Scientist: The target is the protein with UniProt accession Q9ZU90, and the binder is a 100-residue minibinder.

Target sequence: MKTELEEEEEEEWRSVHEVLLIVLPYLHSLFELLSMIRVSRSLRDAIRDETALWTKLVIEPPLSSRLTDDILSEFSSKSAGKLKTLILRQCLMVTNKGLRRVVDANPLITKIIVPGCSGLTPEGIMECVESLSKNNHKLETLHINGVNGFTKQHLSALYTYLSSEGTIDLEVCPKCDEVRMIPSCSRESCNQKQRKCRGCWLCIPRCAECAVCLVGSDTESQEAACGNDDVLCLECWLVLPKCRFCNKPYCTNHSSRRHEIAITDAASRPSFECEACYYRAGTNPYEVDYQI

Starting design: TDQERINDYMQEANELQDEGNYELAVLMFMLAIFISREHNDKTMVAQIYNRLATLFSQMGNHELAIWWYRFALDVATELGDQETIQDVRDELERIKSQHE

Where do they meet?

Colleague: Mainly on a helical, largely hydrophobic target surface running from Val16 to Leu43, plus the loop residue Pro62. Binder helices 2, 3 and 4 cover it. All structures and binding outcomes here are computed, not measured in a laboratory.

Scientist: With the starting design as the reference, what does E23N+I85L do?

Colleague: Binder Glu23, in helix 2, rests against target Val16 and hydrogen-bonds to Ser40; Ile85, in helix 5, has no stable contact. By the model, this design is far less likely to bind. No reliable pose emerges. The shorter asparagine may miss Ser40, but neither change is tested alone.

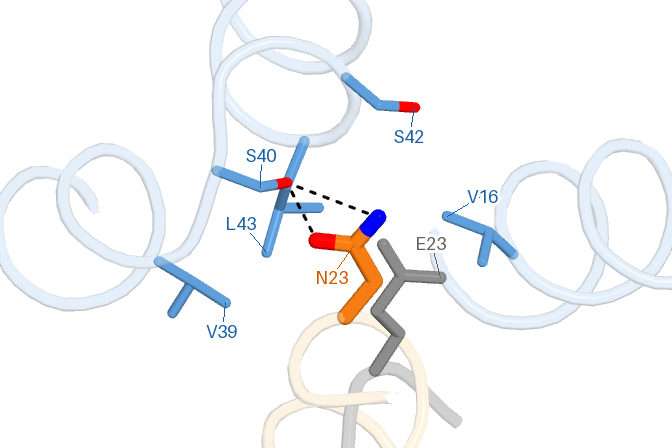
E23N near target Val16 and Ser40, with the old side chain gray, the new one orange and target residues blue. Only one of the repeated predictions is pictured each time, with dashes for its possible hydrogen bonds; some don't hold up in repeat predictions, and the text doesn't count them.

Scientist: And M30F+I33M, in helix 2?

Colleague: Met30 lies against target Glu32 and Met36, while Ile33 makes no lasting contact. The model finds this design more likely to bind, so it becomes the reference. Phe30 keeps those partners and adds target Leu27; Met33 grazes Glu32. The ring plausibly fills this hydrophobic patch better, though either change could contribute.

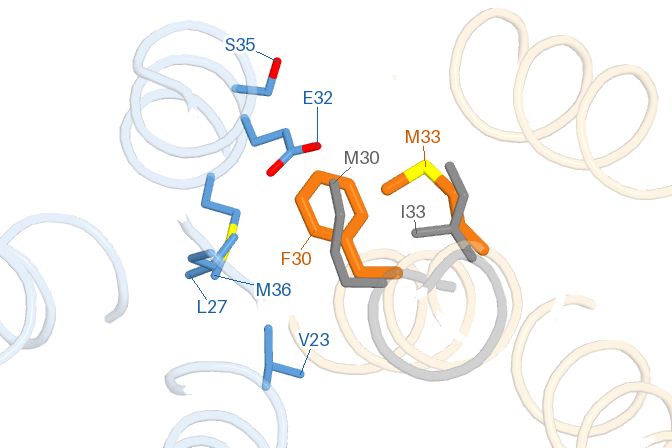
M30F+I33M beside target Leu27, Glu32 and Met36.

Scientist: What about M33I+D74Y?

Colleague: Met33 only brushes target Glu32. Asp74, in helix 4, has a backbone hydrogen bond with target Arg258 and sits near the similarly charged Glu260. Binding is predicted to be less likely. Ile33 loses its contact, and Tyr74 meets target Pro61 and Pro62 in a shifted pose. Accommodating the ring may cost more than removing the repulsion gains.

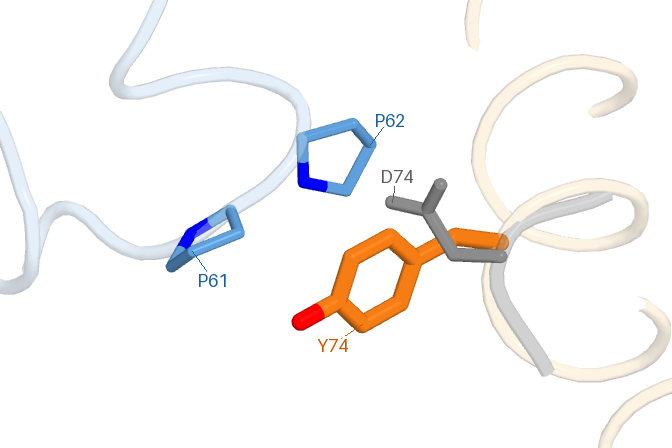
D74Y near target Pro61 and Pro62, with the old binder overlaid on the new pose.

Scientist: How does M33I+F56M fare?

Colleague: Met33 has that light touch on Glu32, and Phe56, in helix 3, covers target Ser35 and Val39. The pair leaves the binder far less likely to bind, by the model, with no dependable placement. Flexible methionine may be a poor substitute for the broad, rigid ring.

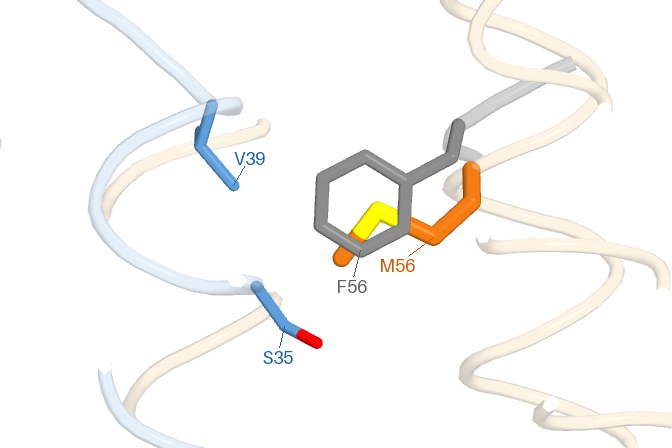
F56M beside target Ser35 and Val39.

Scientist: What happens with R70V+R89L?

Colleague: Arg70, in helix 4, has no regular partner. Arg89, in helix 5, lies along target Ile261, Pro270 and Ser271, hydrogen-bonding to the serine's backbone. The model rates this design less likely to bind. The pose moves, Val70 skims target Pro62, and Leu89 holds nothing steadily. Leucine lacks arginine's reach and side-chain hydrogen bonding, which may explain the loss.

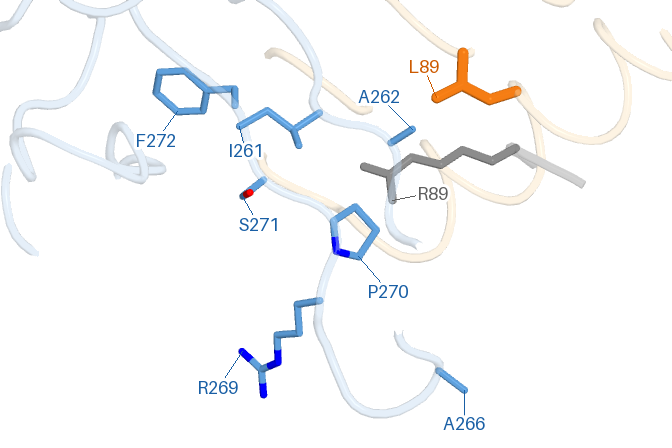
R89L with target Ile261, Pro270 and Ser271.

Scientist: And M33I+L64F?

Colleague: Met33 grazes Glu32 as before; Leu64, in helix 4, touches target Phe31 and Arg38. This design is more likely to bind, by the model, and takes over as the reference. Ile33 has no steady partner, while Phe64 adds target Leu34 and Ser35 to leucine's contacts. Broader coverage of that helix is the likely reason, although the change is not isolated.

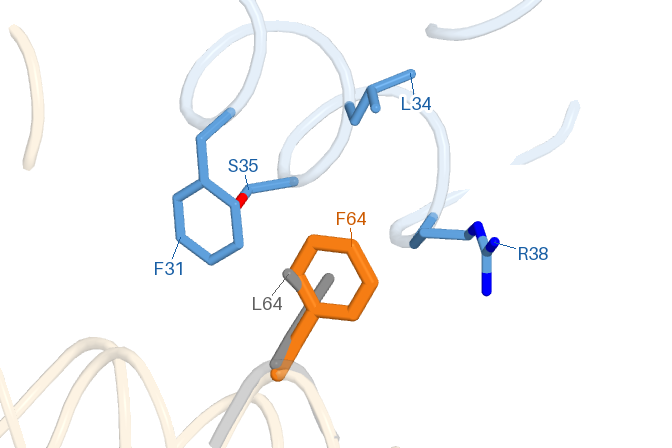
L64F against target Phe31, Leu34, Ser35 and Arg38, with the old binder overlaid on the new pose.

Scientist: What does F71L do alone?

Colleague: Phe71, in helix 4, sits against target Phe31 and Pro62. With leucine, the model makes binding more likely, and this is the new reference. Leu71 touches the same residues, while binder Trp67 gains target Arg66 and binder Trp68 loses Glu32. The contacts give no clear explanation; perhaps a smaller side chain lets its neighbours settle.

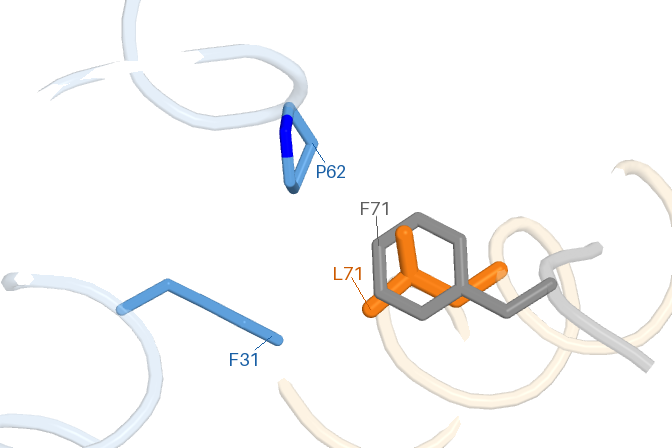
F71L beside target Phe31 and Pro62.

Scientist: What about F64L+L71F+L79Y, all in helix 4?

Colleague: Phe64 spans target Phe31, Leu34, Ser35 and Arg38, Leu71 meets Phe31 and Pro62, and Leu79 has no stable contact. The predicted result is a design far less likely to bind. Leu64 gives up target Leu34 and Ser35, Phe71 keeps the same partners, and Tyr79 finds none. Undoing the earlier changes probably hurts, but the contacts don't explain so large a drop.

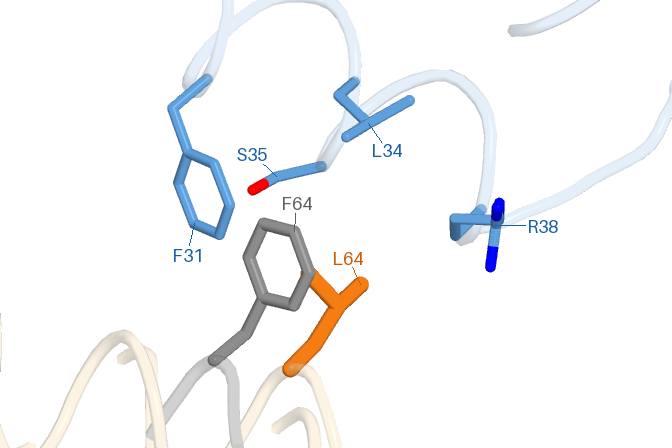
F64L with target Phe31, Leu34, Ser35 and Arg38.

Scientist: And F64L+L71F+D81N?

Colleague: Phe64 and Leu71 start with those same contacts around target Phe31; Asp81, in a binder loop, has no steady ones. By the model, it is less likely to bind. Leu64 keeps target Ser35 but loses Leu34, and neither Phe71 nor Asn81 adds anything. The reversions are again the likely cause.

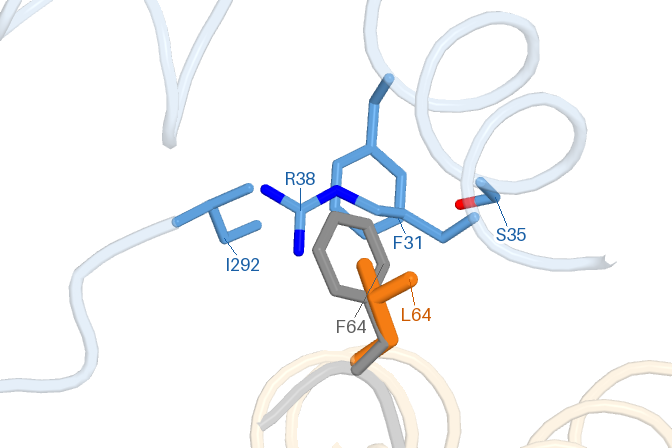
F64L near target Phe31, Ser35 and Arg38, with the old binder overlaid on the new pose.

Scientist: How about F64L+L71F+T77D?

Colleague: Phe64 and Leu71 begin as before, and Thr77, in helix 4, lightly touches target Ser255 and Arg258. Binding comes out less likely in the model. Leu64 loses target Leu34 and Ser35. Asp77 forms a backbone hydrogen bond with Arg258 but approaches target Glu260, so repulsion may compound the thinner packing.

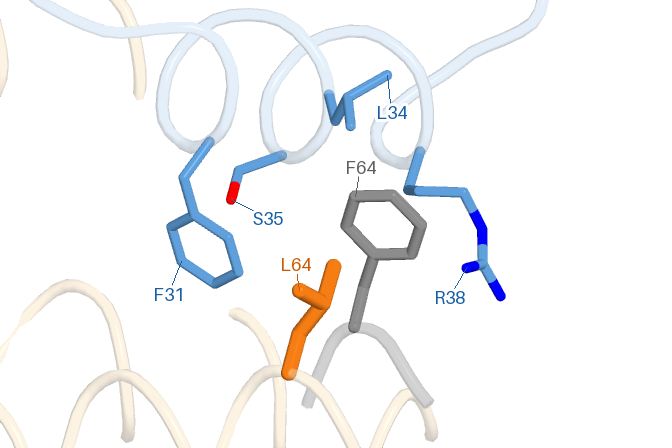
F64L beside target Phe31, Leu34, Ser35 and Arg38.

Scientist: What of F64L+L71F+I85F?

Colleague: Phe64 and Leu71 again start against target Phe31, while Ile85 just reaches target Glu260. The model judges this design less likely to bind. Phe85 meets target Pro270 in an altered pose, and Leu64 loses Leu34. Every design with both reversions falls behind, which suggests that Phe64 with Leu71 fits better.

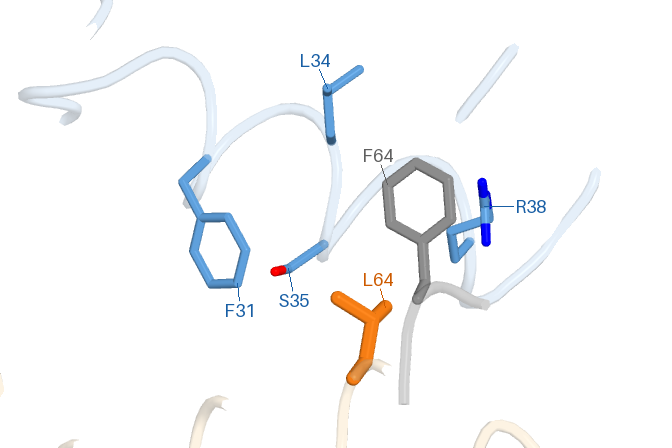
F64L facing target Phe31, Leu34, Ser35 and Arg38.

Scientist: What does T54K do?

Colleague: Thr54, in helix 3, has no persistent target contact. The design is about as likely to bind, by the model, so the reference stays. Lys54 finds no partner either, probably why it matters little, although the salt bridge from binder Arg89 to target Glu260 disappears.

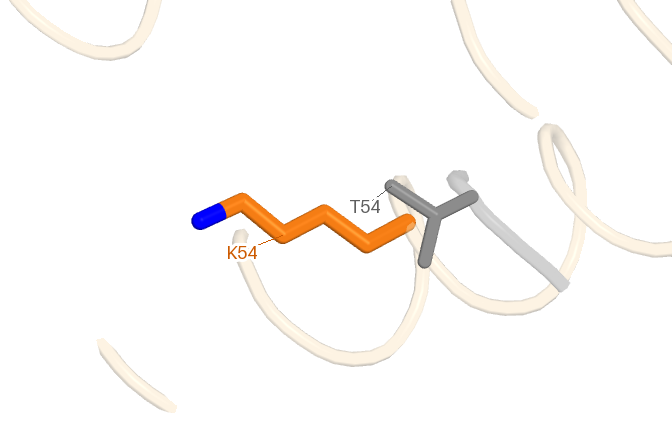
T54K, with no target residue close enough to draw.

Scientist: And L16Q+W67Y+R70Q?

Colleague: Trp67, in helix 4, leans on target Phe31, Pro62 and Arg66. Leu16, in helix 1, and Arg70 lack steady contacts. Together the changes make binding more likely, by the model, and carry forward as the reference. Tyr67 keeps Phe31 and Pro62, adds target Leu63 and hydrogen-bonds to Arg66. Neither glutamine engages the target, but binder Gln82 gains a hydrogen bond to Glu260. A ring with a hydroxyl may suit this partly polar edge, though the credit cannot be divided.

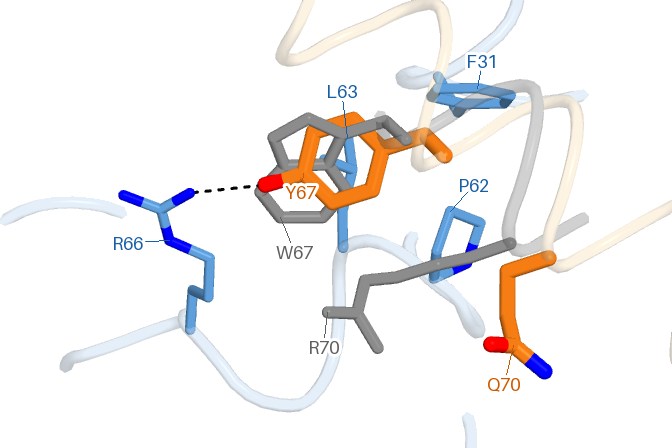
W67Y+R70Q with target Phe31, Pro62, Leu63 and Arg66.

Scientist: What happens with W68K?

Colleague: Trp68, in helix 4, presses against target Phe31 and Ser35 and hydrogen-bonds to the serine. The model finds the lysine version far less likely to bind. The pose shifts, and Lys68 only skims target Glu32 and Ser35. A flexible, charged chain apparently cannot replace the ring's packing and hydrogen bond, even near a glutamate.

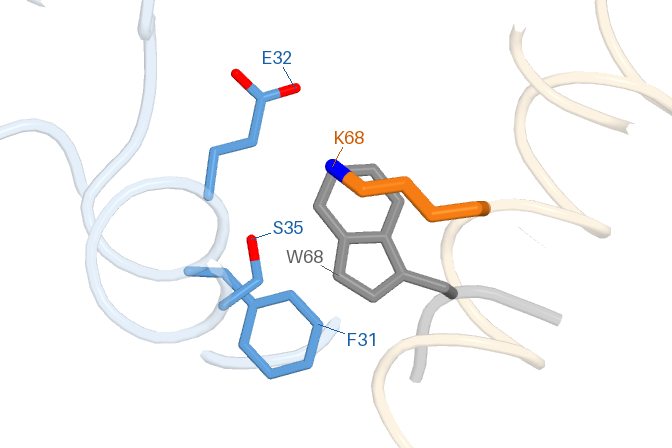
W68K beside target Phe31, Glu32 and Ser35.

Scientist: And W68K+Q86Y?

Colleague: Trp68 holds target Phe31 and Ser35, while Gln86, in helix 5, has no consistent partner. This design too is far less likely to bind than the reference, by the model. The binder repositions, with Tyr86 on target Ile263 and Lys68 lacking any stable contact. That peripheral gain seems unable to offset losing tryptophan.

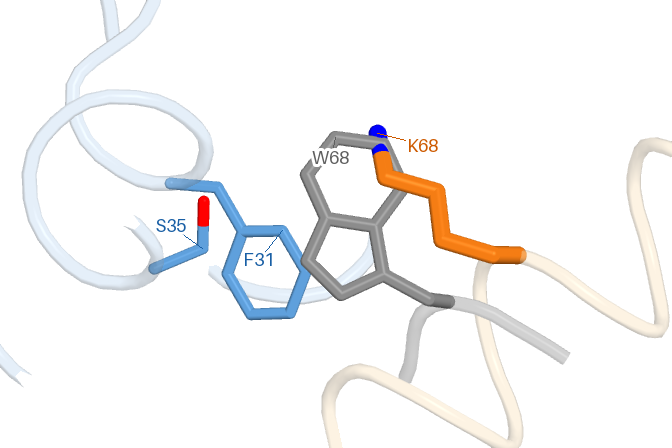
W68K near target Phe31 and Ser35.

Scientist: Which design is best overall?

Colleague: The one carrying L16Q+M30F+L64F+W67Y+R70Q+F71L. By the model, it is far more likely to bind than the starting design, and its interface is confidently predicted.

Final sequence: TDQERINDYMQEANEQQDEGNYELAVLMFFLAIFISREHNDKTMVAQIYNRLATLFSQMGNHEFAIYWYQLALDVATELGDQETIQDVRDELERIKSQHE

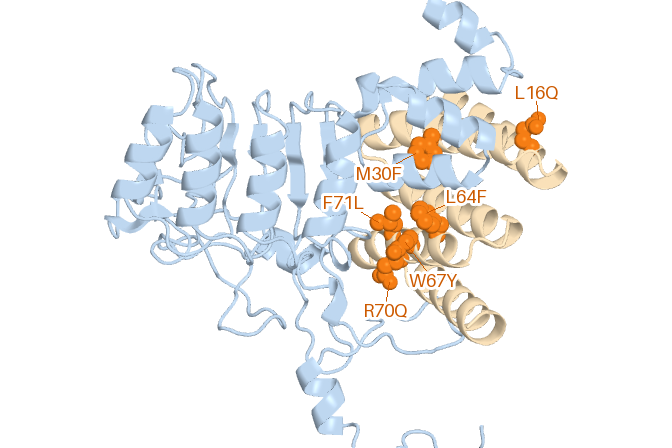
The whole final complex, with the target pale blue, the binder pale orange and side chains that differ from the start as orange spheres.

Scientist: So what does this target want from a binder?

Colleague: The predictions favor a hydrophobic face with polar partners at its edges. On binder helix 2, Leu27, Phe30, Leu31 and Phe34 cover the target's nonpolar surface, flanked by Glu23 hydrogen-bonding to target Ser40 and Arg37 pairing with target Glu32. Binder Phe56 lays a ring over Ser35 and Val39.

Around target Phe31, they favor side chains sized to each binder position: a broad phenylalanine at 64, hydrogen-bonding aromatics in Tyr67 and Trp68, and the smaller leucine at 71. The evidence is cleanest for Trp68 and Leu71, whose positions are changed alone; the rest comes from combined changes or contacts only.

The predictions disfavor lysine at 68 and leucine at 64 paired with phenylalanine at 71. Less certainly, they argue against shortening binder Glu23 or Arg89, removing the Phe56 ring, or relying on new peripheral aromatics to make up for lost central packing.